Designing an Antibody Fv Against a Plant Acylphosphatase

The binder covers a mixed surface on an acylphosphatase from Pentapetalae, made up of one face of a helix, the loops beside it, parts of several strands and the C-terminal tail. The patch offers exposed aromatic rings, several arginines and a few acidic side chains.

Target sequence: MSDLNSTSNLKTVRAVIKGRVQGVFYRDWTVENAKELGLKGWVRNRRDGSVEALFSGSLEKVQEMEQRCRRGPPSAIVTGLDVVPCDDDPGSGFERKQTA

Starting Fv: VH: QVHLQQSGAELMKPGASVKISCKATGYDFDEEFTEWVKQRPGHGLEWLGEINPANGITHYNEKFKGKATFTTDTSSNTAYMQLSSLTSEDSAVYYCSREFGYIGLDYWGQGTSVTVSS VL: DIVMTQATPSIPVTPGESVSISCRSNKSLLSSNGSSHLYWFLQRPGQSPRLLIFRASKRASGVPDRFSGSGSGTAFTLRISRVEAADVGIYFCLQALISPFTFGAGTKLELK

In silico complex, binder last:
């Protein structure tokens, strides 16, 4: 059964951001923006050069974060953004995770 | 404790190549970019570029493309910079540094002096 | 490339005085979240650079509170109150918003 509290309206997505996205502060930029929007989850570099994130929160805030990710921090060049629904546990905050 | 230990001073002839090492201890080397910075007397500091040890992704200052080449050996937590086709303009002190997110270049190696005799 | 200008190459100072060092960029260093990606370093004679201030105003670990950074966008100031002999050296600003990262030419703080 889905949670019967505030989480019953949660949207959780997994995002993969492609382009020139490592070495441009994408991870710390993501942490700051996700916290500003009240989102839970994580962000990490992938060894293939992409950035991967999990975002969980209200539909409105998740959608706003997706739009921000299409732009990224100033030095980023985003060439692709793949977003899929996800059941993963977002945890209790928003943090950087180890490269995968 | 975070520490970056660079290789010793180099006296080189014009046209040669040199490889400088930067050994990292006290942090997860794979998780942070390693930065390279050049300092010539009277010319301040110039950012040469950076490398991600986890996957070898590099970003070079366009001014130094072809001059500097970055590599890493993650088994020894060591970053390398090779300078090719040396000229007197390459005589400088070279630093490695760790970039720690928004905090920036928070730890620096002690510097490696390269002298190119002309 | 973003050009960083430190207009004053040298400032003589007496210990105990306060001093300000300026840095300007030819483009805004302000990111979308309202912070400026401007950094201050001290290089003492014979040493590598040491991070003092990150993101314009935040002190790095271990940096005394007599060092403070201010400014936003294109104009930035490092203030040093109660200057000590150990504060002599060259102060550099760095922008780290847009690659390539670029340094100012430096401002040397000297004892009179």
């Amino acid at each position: 059964m889905s949670d019967l509290n505030s989480t019953s309206n949660l949207k959780t997505v997994r995002a993969v951001i492609k382009g020139r996205v490592q070495g441009v502060f994408y991870r710390d930029w993501t942490v700051e923006n996700a916290k500003e929007l009240g989102l839970k989850g994580w962000v990490r570099n992938r060894r293939d050069g992409s950035v991967e994130a999990l975002f969980s929160g209200s539909l409105e805030k998740v959608q706003e974060m997706e739009q921000r990710c299409r732009r990224g921090p100033p030095s980023a060049i985003v060439t692709g953004l793949d977003v899929v629904p996800c059941d993963d546990d977002p945890g209790s905050g928003f943090e950087r995770k180890q490269t995968a | 404790q975070v520490h970056l230990q660079q290789s010793g001073a180099e006296l080189m002839k014009p046209g040669a190549s040199v490889k400088i090492s930067c050994k990292a201890t006290g942090y997860d080397f794979d998780e942070e970019f390693t930065e390279w910075v050049k300092q010539r007397p009277g010319h301040g500091l110039e950012w040469l570029g950076e490398i991600n040890p986890a996957n070898g992704i590099t970003h070079y200052n366009e001014k130094f493309k072809g001059k500097a080449t970055f590599t890493t050996d993650t088994s020894s937590n060591t970053a390398y910079m090779q300078l090719s086709s040396l000229t007197s303009e390459d005589s400088a002190v070279y630093y490695c540094s760790r970039e720690f997110g928004y905090i920036g270049l928070d730890y620096w190696g002690q510097g490696t002096s390269v002298t190119v005799s002309s | 490339d973003i050009v960083m200008t430190q207009a004053t190459p040298s400032i003589p100072v007496t210990p105990g005085e306060s001093v300000s060092i300026s840095c300007r960029s030819n483009k805004s260093l302000l990111s979308s979240n309202g912070s400026s990606h401007l950094y201050w370093f001290l290089q003492r004679p014979g040493q590598s650079p040491r991070l003092l201030i990150f993101r314009a105003s935040k002190r790095a670990s271990g940096v005394p509170d007599r060092f403070s950074g201010s400014g936003s966008g294109t104009a930035f100031t490092l203030r040093i109150s109660r200057v000590e002999a150990a504060d002599v050296g060259i102060y550099f600003c760095l922008q780290a918003l847009i690659s390539p990262f670029t340094f100012g030419a430096g401002t040397k703080l000297e004892l009179k």

Every structure and every statement about binding here comes from computation rather than measurement. Numbering runs sequentially along each chain, not by an antibody scheme. Binder residues are labelled heavy-chain or light-chain, and all others belong to the target.

Trial 1 makes heavy-chain A54Y in CDR-H2, and predicted affinity falls sharply. The alanine's backbone forms a hydrogen bond with Arg47. Tyrosine lies against Arg47 and Thr99 but loses that bond, which suggests that its bulk shifts the loop.

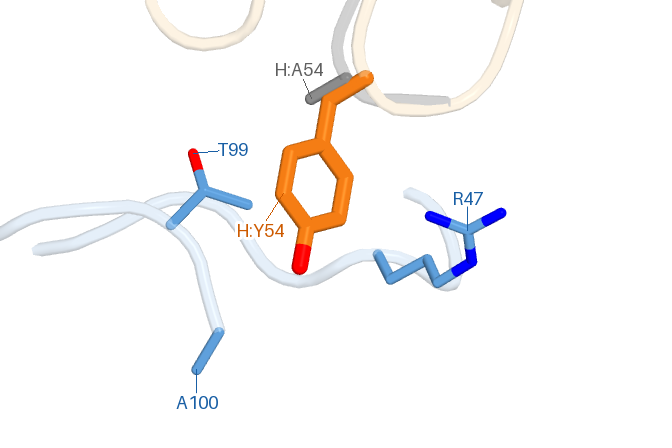
Heavy-chain A54Y beside Arg47, Thr99 and Ala100, with the old side chain gray, the new one orange and target residues blue. Throughout, dashed lines are the polar contacts of just the one model drawn; the description keeps to bonds found in a majority of the models.

Trial 2, heavy-chain F33Y in CDR-H1, underperforms badly in silico. Both rings rest on Gln22 and Gly23, and the added hydroxyl bonds to the Gly23 backbone. Elsewhere, however, light-chain Ile98 loses contact with Pro74. Making room for the hydroxyl may tilt the binder.

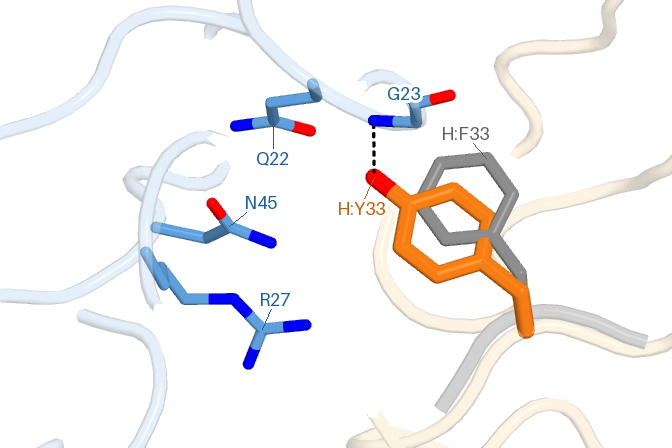
Heavy-chain F33Y with Gln22, Gly23, Arg27 and Asn45.

Trial 3 pairs heavy-chain D28N in CDR-H1 with heavy-chain G101Q in CDR-H3, and predicted affinity is much lower. Heavy-chain residue 28 only grazes Gln98 in either form. The glycine sits lightly near Phe25, Asp28 and Arg96, whereas glutamine presses against Arg96. Heavy-chain His59 gains a bond to the Gln22 backbone and light-chain Asn33 settles against Glu32, but heavy-chain Tyr102 loses its packing with Phe25, Trp29 and Glu32. Glutamine may disturb its aromatic neighbour, though the two mutations cannot be separated.

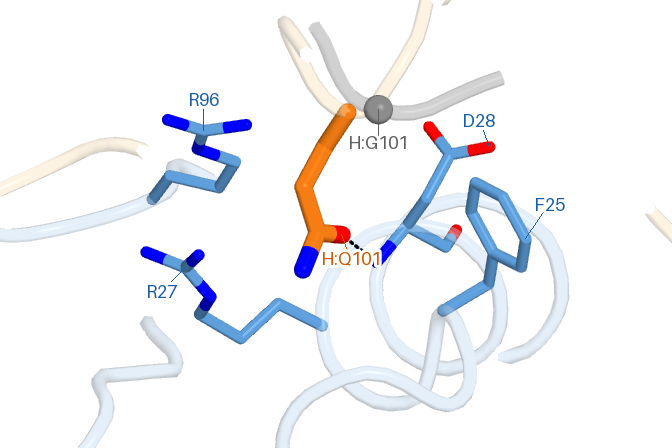
Heavy-chain G101Q with Phe25, Arg27, Asp28 and Arg96.

In trial 4, heavy-chain N52K in CDR-H2, predicted affinity falls steeply. Asparagine hydrogen-bonds to Gln22, while the lysine variant cannot be placed on the target with confidence. A long, positive side chain probably fits poorly in this short-range polar contact.

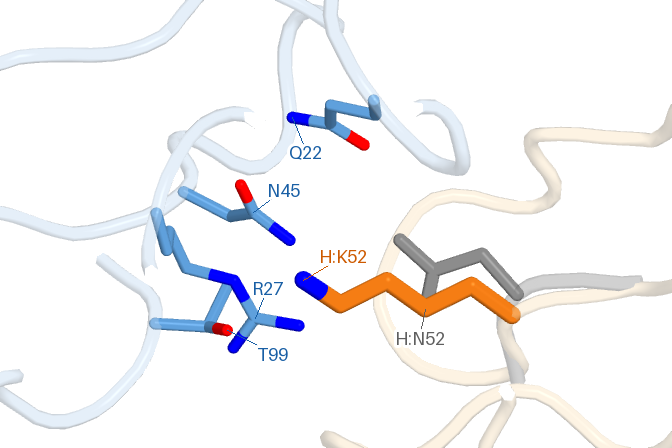
Heavy-chain N52K, laid onto the earlier design's pose, with Gln22, Arg27, Asn45 and Thr99.

Trial 5 makes heavy-chain Y102N in CDR-H3, and predicted affinity is far lower. Tyrosine spreads across Phe25, Asp28, Trp29 and Glu32. Asparagine keeps only the backbone hydrogen bond to Asp28. Light-chain His37 picks up a contact with Phe25, and light-chain Ile98 loses Pro74. A small amide apparently cannot replace a broad ring on this aromatic surface.

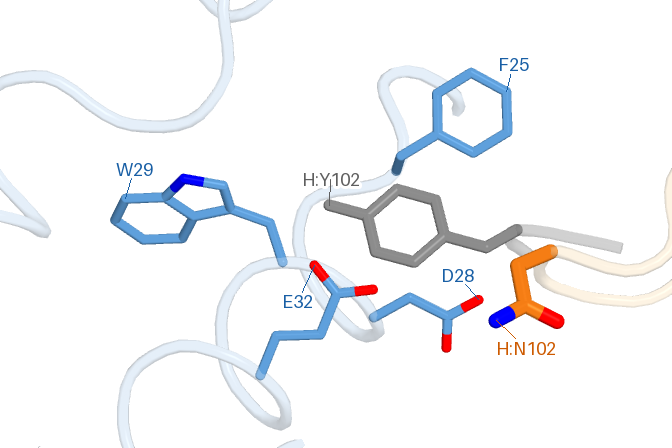
Heavy-chain Y102N with Phe25, Asp28, Trp29 and Glu32.

Trial 6, heavy-chain N55Q in CDR-H2, underperforms by a wide margin in silico. Asparagine bonds to Gln22 and rests against Arg47, but glutamine yields no reliable pose. Since the amide is retained and only one methylene is added, reach seems to matter here.

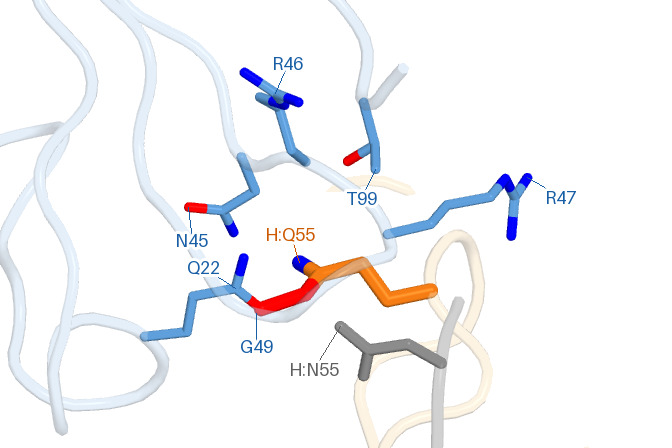
Heavy-chain N55Q with Gln22, Asn45, Arg46, Arg47, Gly49 and Thr99.

Trial 7 combines heavy-chain N52L and N55D, and predicted affinity falls a long way. Both asparagines bond to Gln22, and without them the pose is uncertain. Leucine's side chain cannot form hydrogen bonds and aspartate lacks the amide's donor group, so either could be responsible.

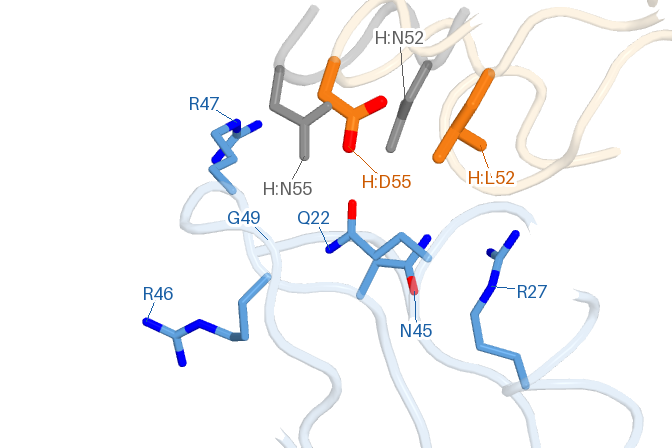
Heavy-chain N52L and N55D with Gln22, Arg27, Asn45, Arg46, Arg47 and Gly49.

With heavy-chain E32W in CDR-H1, trial 8 gives a much lower predicted affinity. Glutamate forms a salt bridge with Arg96, and the tryptophan variant has no dependable binding pose. The lost charge, the added bulk or both may explain this.

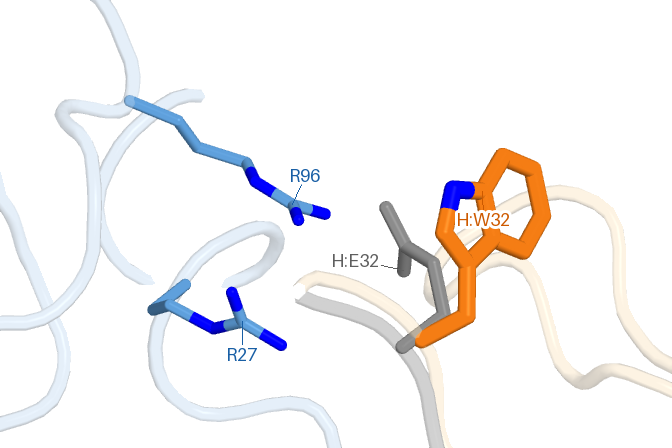
Heavy-chain E32W, laid onto the earlier design's pose, with Arg27 and Arg96.

Trial 9, heavy-chain H59F in CDR-H2, underperforms in silico. Histidine lies against Arg20 and Gly23, and phenylalanine keeps both while adding Gln22. The contacts do not explain the decline, though a polar ring may suit these polar neighbours better.

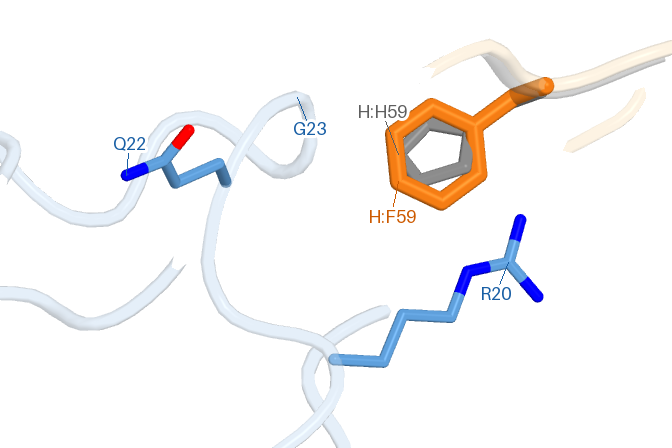
Heavy-chain H59F with Arg20, Gln22 and Gly23.

Trial 10 makes light-chain S35K in CDR-L1, and predicted affinity rises. Neither serine nor lysine touches the target consistently, and light-chain Ser99 loses its backbone bond to Ser75, so direct contacts offer no explanation. An effect on loop shape or local charge is possible. This variant replaces the starting design as the running best.

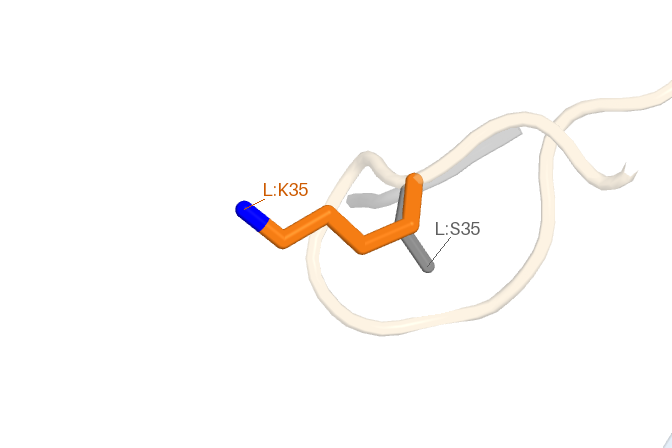
Light-chain S35K, with no target residue close enough to be drawn.

In trial 11, heavy-chain E99Q in CDR-H3, predicted affinity is essentially unchanged. Glutamate and glutamine both lie against Phe25, which suggests that the charge contributes little. The running best keeps glutamate.

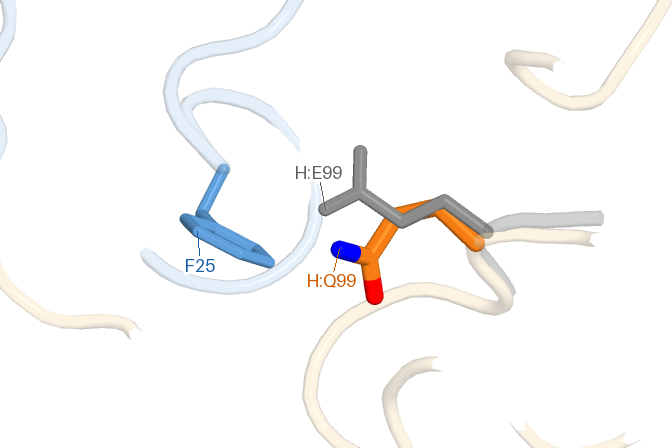
Heavy-chain E99Q with Phe25.

Trial 12 combines light-chain S31D in CDR-L1 with light-chain A96L in CDR-L3, and it outperforms the running best in silico. The serine has no lasting contact, and aspartate brings a negative charge close to Glu32, normally an unfavorable arrangement. The alanine only brushes Phe25 in the running best, whereas leucine packs against the ring. Better hydrophobic packing is the likelier source of the gain, but neither mutation is tested alone. Both are carried forward.

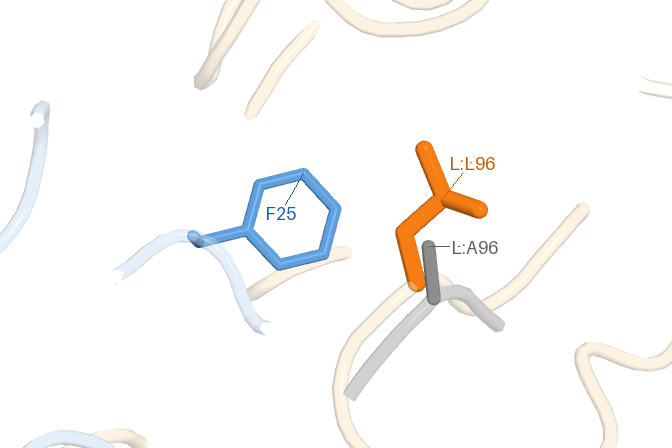
Light-chain A96L with Phe25.

Trial 13 makes heavy-chain Y102G and light-chain L96D, and predicted affinity falls heavily. Glycine keeps the backbone bond to Asp28 but gives up tyrosine's packing on Phe25, Asp28 and Trp29, along with its bond to the Trp29 backbone. Aspartate still meets Phe25, though with a charged group in place of leucine's hydrocarbon, and light-chain Phe101 loses that ring. New hydrogen bonds from light-chain Ser32 to Trp29 and from light-chain Asn33 to the target's Asn33 do not compensate. The result is consistent with trial 5, although both mutations may contribute.

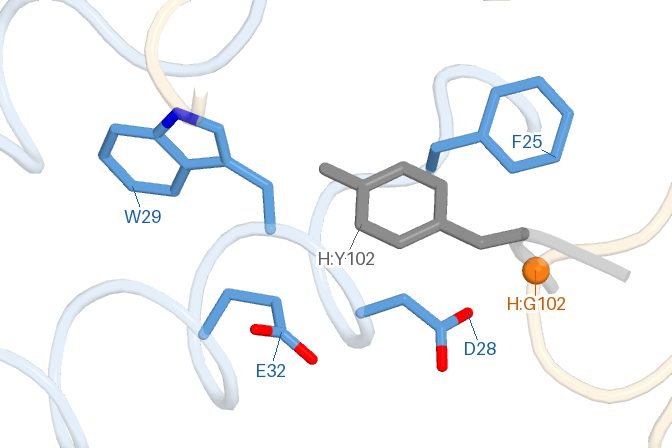
Heavy-chain Y102G with Phe25, Asp28, Trp29 and Glu32.

For trial 14, light-chain F101W in CDR-L3, predicted affinity is higher. Both side chains contact Phe25, and the larger indole plausibly covers it more fully. The gain comes even though light-chain Asn33 loses its hydrogen bond to Glu32. Tryptophan joins the running best.

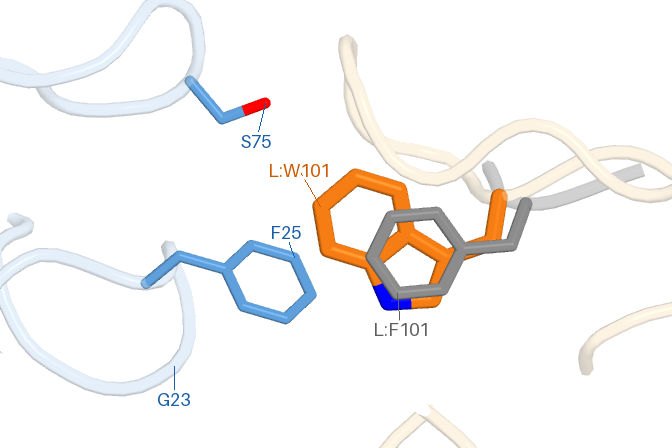
Light-chain F101W with Gly23, Phe25 and Ser75.

Trial 15 pairs heavy-chain F33Y with heavy-chain G101R, and it underperforms severely in silico. Tyrosine again keeps phenylalanine's contacts and adds a bond to the Gly23 backbone. Where glycine makes only light contact, arginine presses on Asp28 and Arg96, putting two positive charges close together. Heavy-chain Glu31 also loses its salt bridge and backbone bond to Arg27. Repulsion may contribute, but F33Y is already costly alone in trial 2.

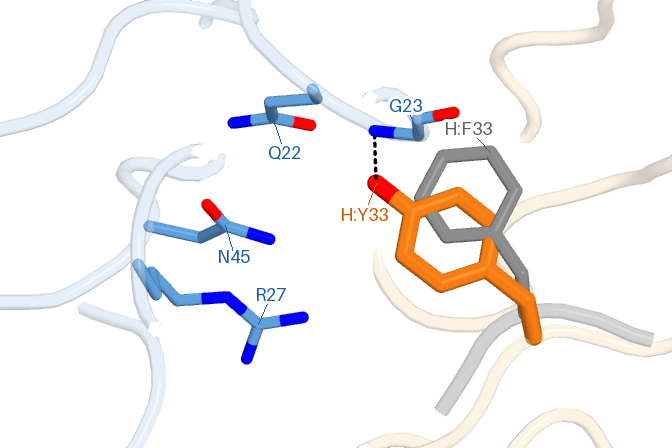
Heavy-chain F33Y with Gln22, Gly23, Arg27 and Asn45.

The best design overall is that of trial 14, carrying light-chain S31D, S35K, A96L and F101W with an unchanged heavy chain. Its predicted affinity is far higher than the starting design's, and its interface is modelled with confidence.

Final Fv: VH: QVHLQQSGAELMKPGASVKISCKATGYDFDEEFTEWVKQRPGHGLEWLGEINPANGITHYNEKFKGKATFTTDTSSNTAYMQLSSLTSEDSAVYYCSREFGYIGLDYWGQGTSVTVSS VL: DIVMTQATPSIPVTPGESVSISCRSNKSLLDSNGKSHLYWFLQRPGQSPRLLIFRASKRASGVPDRFSGSGSGTAFTLRISRVEAADVGIYFCLQLLISPWTFGAGTKLELK

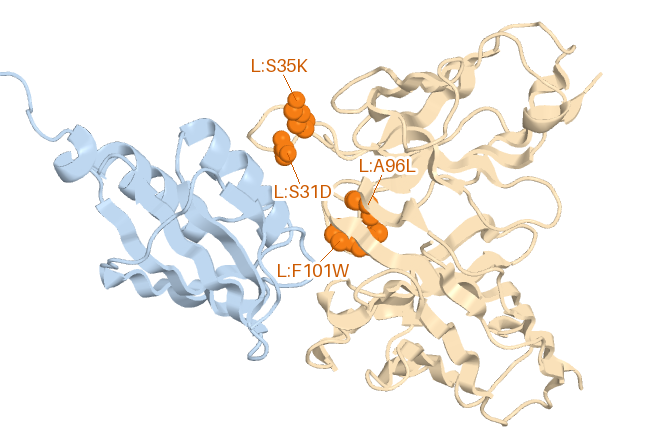
The whole final complex, with the target pale blue, the binder pale orange and the side chains that differ from the start as orange spheres.

Against this target, the predictions favor large aromatic and hydrophobic side chains around Phe25: tyrosine at heavy-chain 102, which also covers Trp29, tryptophan at light-chain 101 and probably leucine at light-chain 96. Near Gln22 and Gly23 they favor short amides at heavy-chain 52 and 55, phenylalanine at heavy-chain 33 and histidine at heavy-chain 59, with a small residue at heavy-chain 54 beside Arg47. They favor glutamate at heavy-chain 32, facing Arg96, and lysine at light-chain 35 for reasons that remain unclear. Heavy-chain Glu31 with Arg27 and light-chain Arg55 with Glu32 supply further modelled salt bridges, though neither is tested by mutation.

The predictions argue against enlarging the CDR-H2 contact residues or removing the ring at heavy-chain 102. More tentatively, they argue against a long side chain at heavy-chain 101 or a charge at light-chain 96, each tried only alongside another mutation.